Interviewer: An aspartate stands at the head of an acidic loop, between helices, on our target: the delta subunit of formate dehydrogenase from Halomonadaceae.

The target sequence is MALQQDEHLVRMVNQIAANLGGGRDEVQAVESIRNHVEKFWARSMKQRLIASLAKDDNELAPLARLATQQLAERQAQKER

The starting antibody Fv is VH: QVQLQQSGPELVRPGVSVKISCKGSGHTSKYAAIHWVRQSHVKSLEWIGVILLFIGLTNYNQRFKGKATMTVDKSSSTAYLELARLTSEDSAIYYCSRGDSSSRRRLRYWGQGTTLTVSS VL: DIMLTQSPLSLPVSLGDQASISCRSSQGLQSSSGIYKLEWYLQKPGQSPKLLIYKLSNRVSGVPDRFSGSGSGTDFILKISRVEAEDLGVYYCFQSLSDPYTFGGGTKLEIK

How should we read the results?

Designer: Every structure and every shift in binding is a computed prediction, unchecked by experiment. Numbering runs sequentially along each chain. HC and LC mark the antibody's heavy and light chains; unmarked residues, like that aspartate, Asp56, are the target's.

Interviewer: What does HC A33N+L52V do?

Designer: HC Ala33 has no steady contact, and HC Leu52 rests on Leu53 and Ala54. The modelled interface improves, making this the incumbent. The valine keeps both contacts, while the asparagine hydrogen-bonds to Asp56 and the Leu53 backbone. Those bonds may explain the gain, though neither substitution is tested alone.

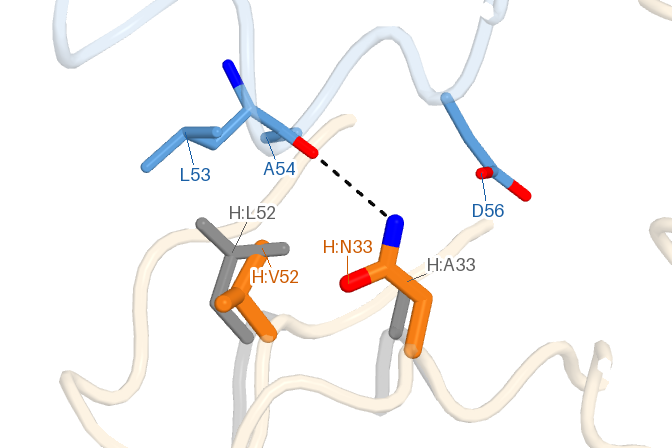
HC A33N+L52V near Leu53, Ala54 and Asp56, with old side chains gray, new ones orange and target residues blue. Throughout, dashed lines are the polar contacts of just the one model drawn; a bond that most other predictions lack is treated as absent in the text.

Interviewer: And HC V52D+F54V?

Designer: HC Val52 touches Leu53 and Ala54; HC Phe54 spans Leu53, Gln69, Ala72 and Glu73. The predicted effect is strongly negative, with no reliable pose. Burying a charge while removing a ring probably spoils this hydrophobic patch.

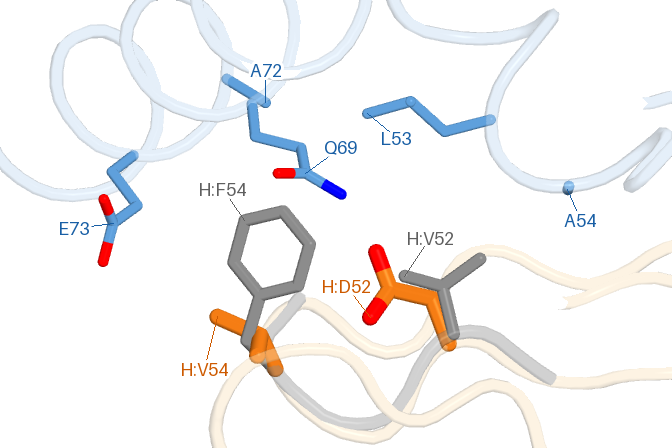
HC V52D+F54V laid onto the earlier pose, near Leu53, Ala54, Gln69, Ala72 and Glu73.

Interviewer: What about HC Y31R with LC S96N+L97Y?

Designer: HC Tyr31 lies against Gln69 and hydrogen-bonds to Glu73; neither LC residue has a steady contact. The modelled interface deteriorates sharply. No trustworthy pose emerges, so the cause is unclear.

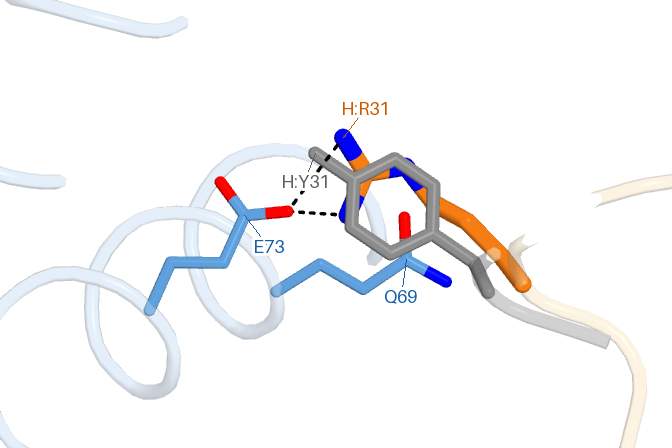
HC Y31R beside Gln69 and Glu73.

Interviewer: HC G99L with LC L97Y?

Designer: Neither old residue holds the target. The predicted effect is positive, and both substitutions carry forward. HC Leu99 packs against Asp56 and LC Tyr97 against Leu3, plausibly filling empty space. HC Arg108 gains a salt bridge to Asp56, while HC Asn33 loses its bond there.

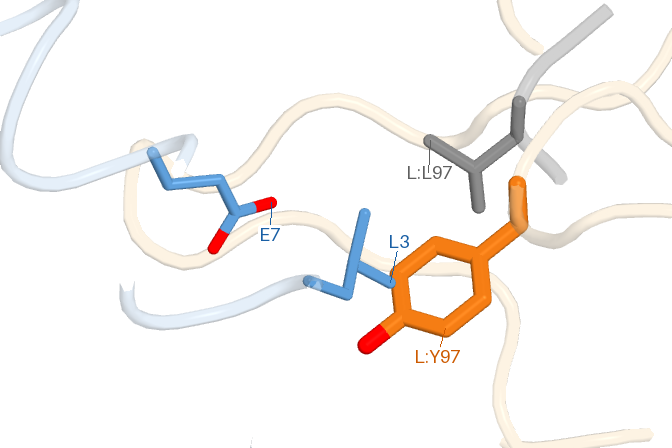
LC L97Y near Leu3 and Glu7.

Interviewer: How does HC K30R+V52L+D100V fare?

Designer: HC Lys30 pairs with Glu73, HC Val52 now touches only Ala54, and HC Asp100 has no steady partner. The modelled interface improves, giving a new incumbent. The arginine keeps the salt bridge, the leucine regains Leu53, and HC Val100 makes no lasting contact. Shedding a negative charge near an acidic loop may help, but the contributions are entangled.

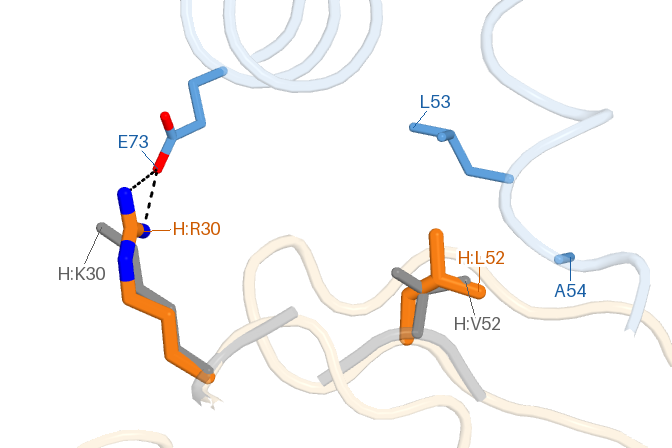
HC K30R+V52L with Leu53, Ala54 and Glu73.

Interviewer: Take HC Y31R with LC S32L.

Designer: HC Tyr31 leans on Gln69, and LC Ser32 hydrogen-bonds to Glu7 and Arg11. The predicted effect is negative. The leucine keeps hold of Glu7. The arginine bridges to Glu73, but HC Arg30 loses that partner, suggesting that the two compete.

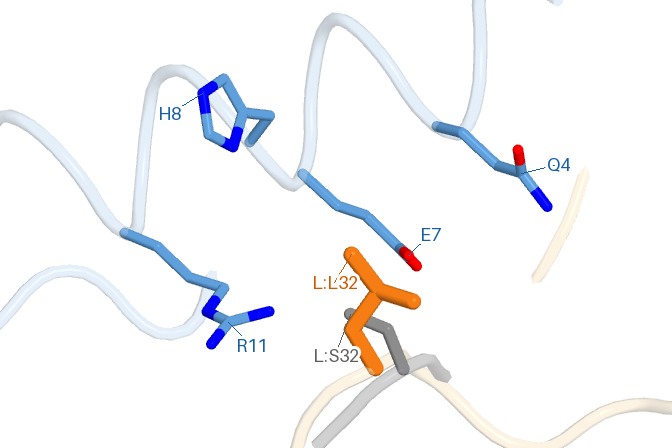
LC S32L near Gln4, Glu7, His8 and Arg11.

Interviewer: HC L99N with LC S33K+S96T?

Designer: HC Leu99 packs against Asp56, LC Ser33 bonds to Glu59, and LC Ser96 grazes Asp57. Here the modelled interface deteriorates badly. The pose shifts, and although the threonine bonds to Asp56, the asparagine and lysine find no steady partners. Losing their predecessors' contacts probably loosens the grip on the loop.

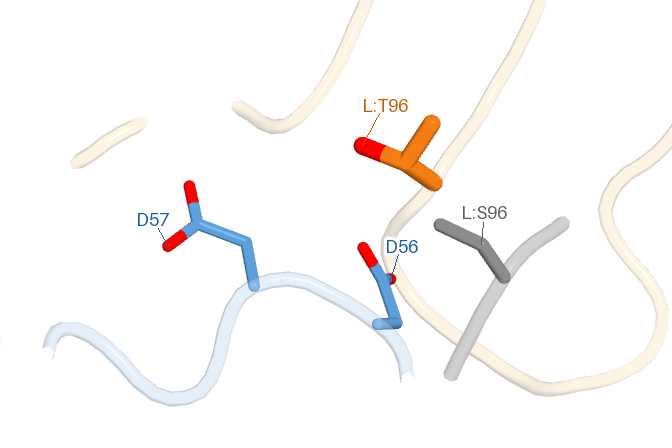
LC S96T beside Asp56 and Asp57.

Interviewer: What of HC L52V with LC S32L?

Designer: HC Leu52 covers Leu53 and Ala54, and LC Ser32 bonds to Glu7 and Arg11. The predicted effect is neutral, so the incumbent stays. The valine gives up Leu53; the new leucine packs against Gln4 and Glu7 and bonds through its backbone to Glu7 and Arg11, perhaps an even trade.

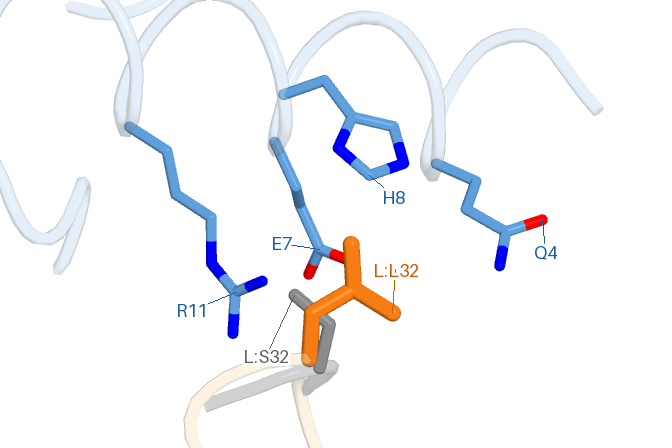
LC S32L among Gln4, Glu7, His8 and Arg11.

Interviewer: And HC R30K+Y31R?

Designer: HC Arg30 pairs with Glu73 while HC Tyr31 touches Gln69. The modelled interface deteriorates. The new arginine takes Glu73 and leaves the lysine unpartnered, so the salt bridge merely moves, apparently without repaying the lost ring.

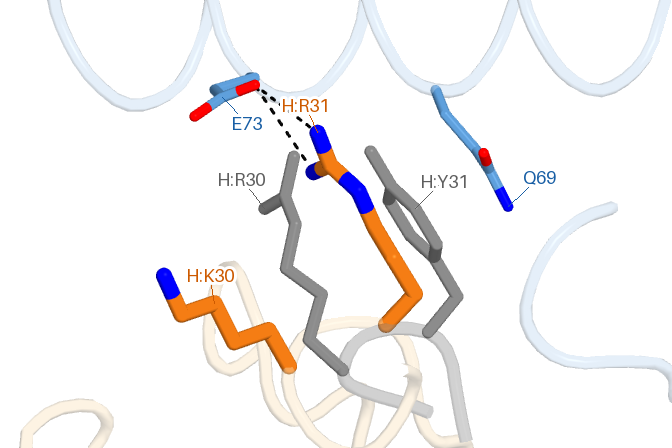
HC R30K+Y31R facing Gln69 and Glu73.

Interviewer: Suppose HC R30K comes with LC S32L.

Designer: The old residues engage Glu73 and the Glu7–Arg11 pair, respectively. The modelled interface is essentially unchanged. The lysine keeps the bridge, and the leucine lies against Gln4, Glu7 and His8. Both substitutions seem tolerable, which points to HC Y31R in their earlier pairings with it.

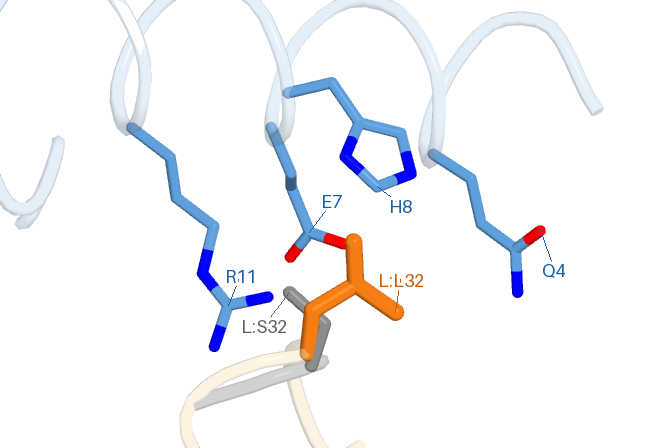
LC S32L against Gln4, Glu7, His8 and Arg11.

Interviewer: HC I55W with LC S31T?

Designer: HC Ile55 sits on Ala72, and LC Ser31 bonds to Glu59. The predicted effect is heavily negative. The threonine keeps its bond and the tryptophan reaches Gln69, Ala72 and Glu73, but HC Phe54 loses Leu53, Gln69 and Ala72. The bulky indole probably displaces its neighbour.

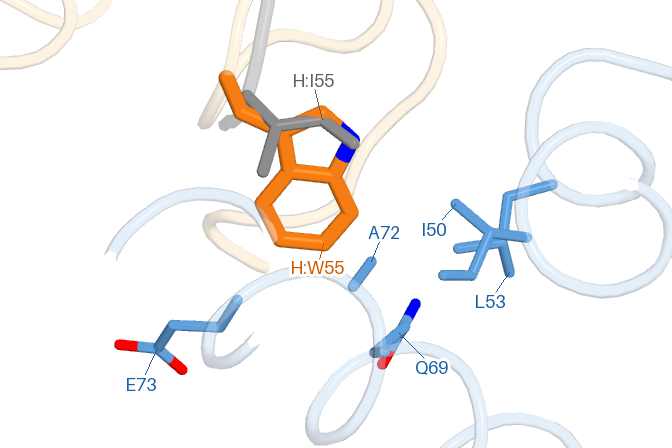
HC I55W near Leu53, Gln69, Ala72 and Glu73.

Interviewer: What happens with HC L99H and LC I35R?

Designer: HC Leu99 and LC Ile35 pack against Asp56 and Glu59, respectively. The modelled interface deteriorates greatly. The histidine bonds to Asp56 and the arginine pairs with Glu59, yet HC Arg106 and HC Arg108 lose their bridges to Asp57 and Asp56. The new polar contacts seem to disrupt an established network.

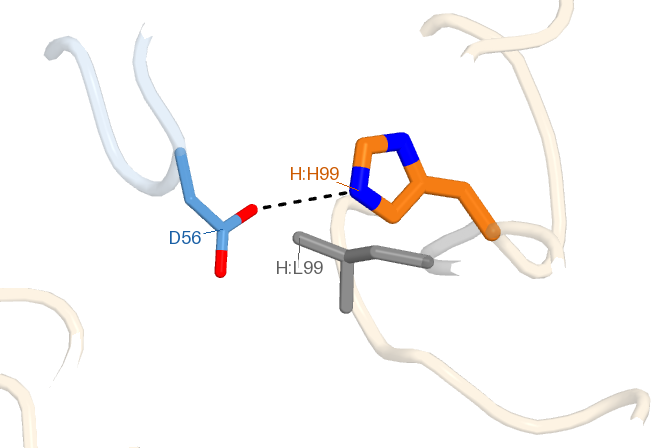
HC L99H beside Asp56.

Interviewer: Consider HC Y31R+S101D with LC S32L.

Designer: HC Tyr31 touches Gln69, HC Ser101 has no steady contact, and LC Ser32 bonds to Glu7 and Arg11. This variant's predicted effect is negative. The leucine retains Glu7, the arginine again takes Glu73 from HC Arg30, and the aspartate lands near Asp57, where repulsion is likely.

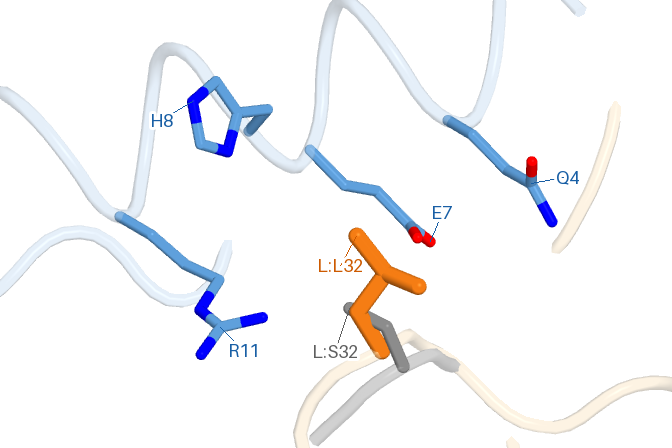
LC S32L alongside Gln4, Glu7, His8 and Arg11.

Interviewer: HC L99T with LC K55N?

Designer: HC Leu99 rests on Asp56, and LC Lys55 forms a salt bridge with Asp57. The predicted effect is negative, and large. Neither replacement holds the target and the pose moves, presumably because both supports for the loop vanish together.

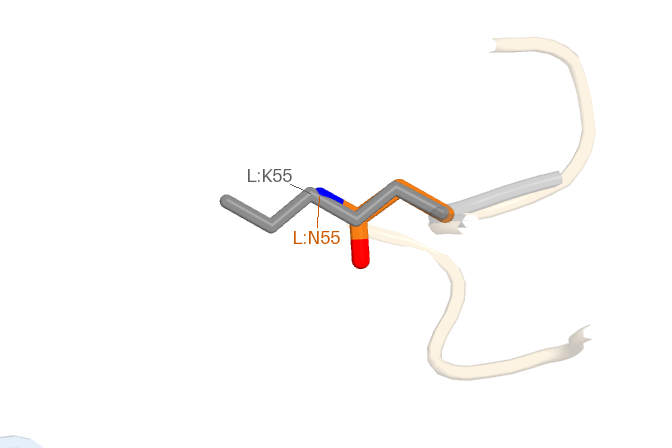
LC K55N, with the old binder laid onto the new pose and no target residue close enough to draw.

Interviewer: And HC L99H with LC Y97V?

Designer: HC Leu99 meets Asp56, while LC Tyr97 meets Leu3. The modelled interface deteriorates severely. Both contacts disappear, as does the HC Arg108 bridge to Asp56. Valine is probably too short to reach, and histidine may fit poorly where leucine sat.

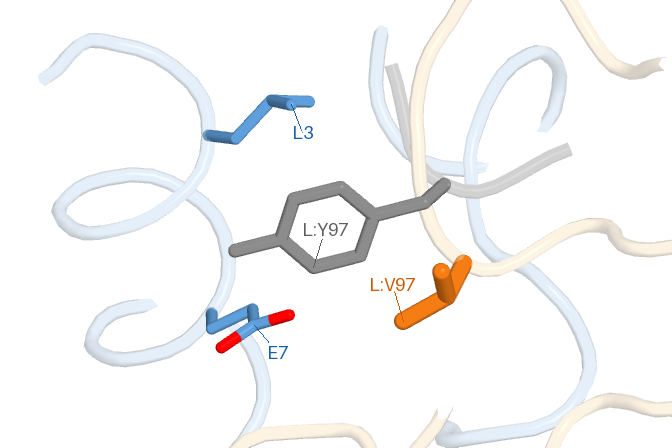
LC Y97V near Leu3 and Glu7.

Interviewer: How about HC L52I with LC S31Y?

Designer: HC Leu52 covers Leu53 and Ala54; LC Ser31 bonds to Glu59. The outcome is a strongly negative predicted effect. The isoleucine keeps its contacts, the tyrosine swaps the bond for packing against Glu7 and Glu59, and HC Phe54 loses most of its partners. Either new shape could be unseating it.

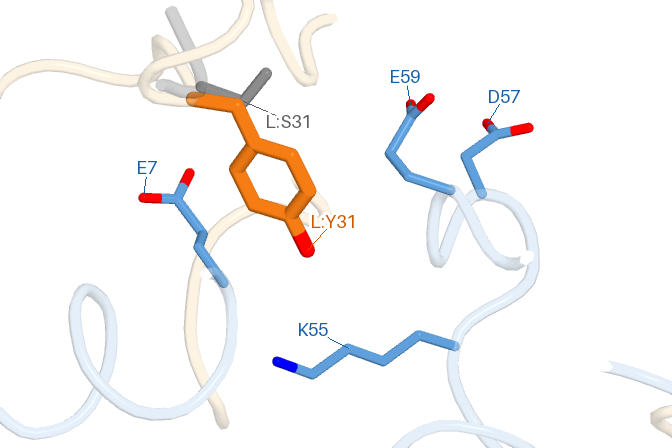
LC S31Y near Glu7, Lys55, Asp57 and Glu59.

Interviewer: HC Y31R with LC Y97F+Y101F?

Designer: These tyrosines touch Gln69, Leu3 and Asp56, respectively. The modelled interface deteriorates. The arginine bridges to Glu73, both phenylalanines contact Lys55 instead of the old partners, and HC Phe54 loses Leu53. HC Y31R is again a suspect, though the missing hydroxyls may matter.

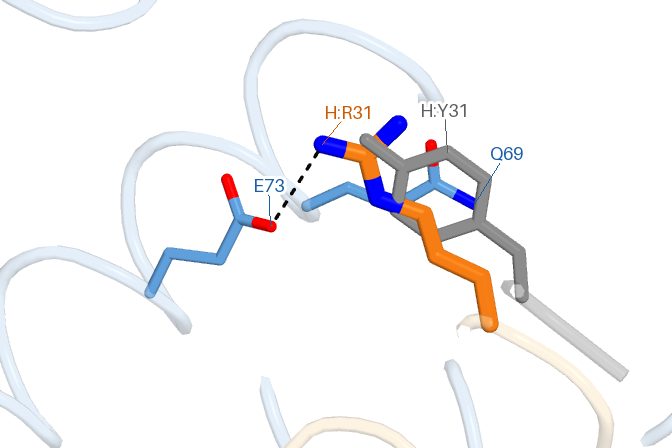
HC Y31R next to Gln69 and Glu73.

Interviewer: What about HC L57M+R108K with LC I35V?

Designer: HC Leu57 touches Ile50, HC Arg108 pairs with Asp56, and LC Ile35 lies on Glu59. The predicted effect is neutral, leaving the incumbent in place. Those contacts survive and the methionine adds Ala51, probably because each substitution preserves the chemistry.

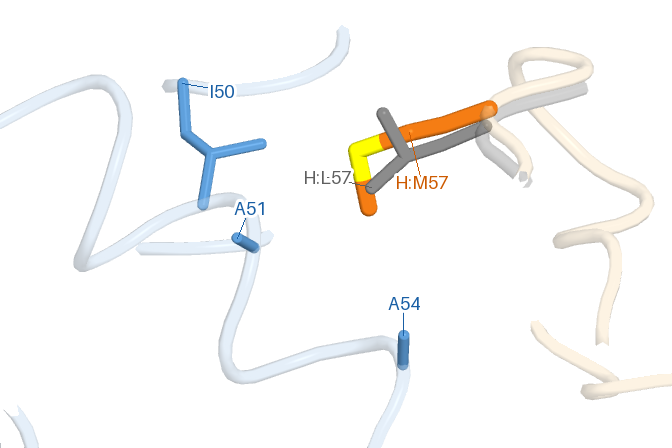
HC L57M near Ile50, Ala51 and Ala54.

Interviewer: Which design comes out best overall?

Designer: The one carrying HC K30R+A33N+G99L+D100V and LC L97Y, with HC Leu52 restored. Its modelled interface is confidently placed and improves greatly on the start.

Its sequence is VH: QVQLQQSGPELVRPGVSVKISCKGSGHTSRYANIHWVRQSHVKSLEWIGVILLFIGLTNYNQRFKGKATMTVDKSSSTAYLELARLTSEDSAIYYCSRLVSSSRRRLRYWGQGTTLTVSS VL: DIMLTQSPLSLPVSLGDQASISCRSSQGLQSSSGIYKLEWYLQKPGQSPKLLIYKLSNRVSGVPDRFSGSGSGTDFILKISRVEAEDLGVYYCFQSYSDPYTFGGGTKLEIK

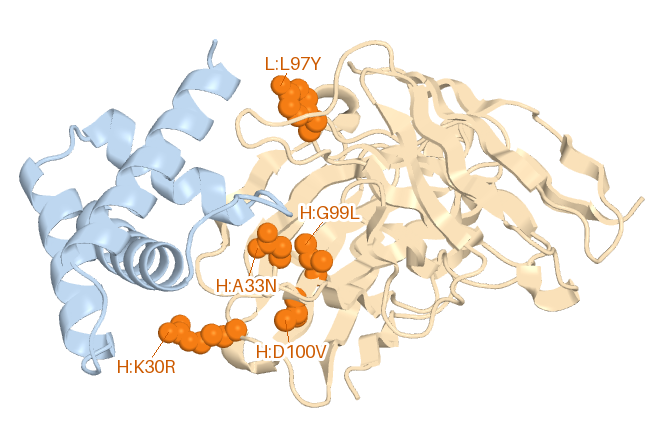
The whole final complex, target pale blue and binder pale orange, with side chains that differ from the start as orange spheres.

Interviewer: So what does this target want?

Designer: The predictions favor positive charges and hydrogen bonds around the acidic loop: HC Arg108 and HC His35 at Asp56, HC Arg106 and LC Lys55 at Asp57, and LC Lys37, LC Ser31 and LC Ser33 at Glu59. They also favor hydrophobic HC Leu99 against Asp56; every variant with a polar replacement there does far worse, although always alongside other substitutions.

On the helices, they favor HC Phe54 spanning Leu53 and Ala72, flanked by modest aliphatic side chains at HC positions 52 and 55. HC Asn33 supplies a bond to the Leu53 backbone, Glu73 suits a basic residue at HC position 30, and tyrosines suit HC position 31 and LC position 97.

They argue against arginine at HC position 31, acids near the loop or the hydrophobic patch, and bulk that crowds HC Phe54. A new contact seems worthwhile only when the existing ones largely survive it.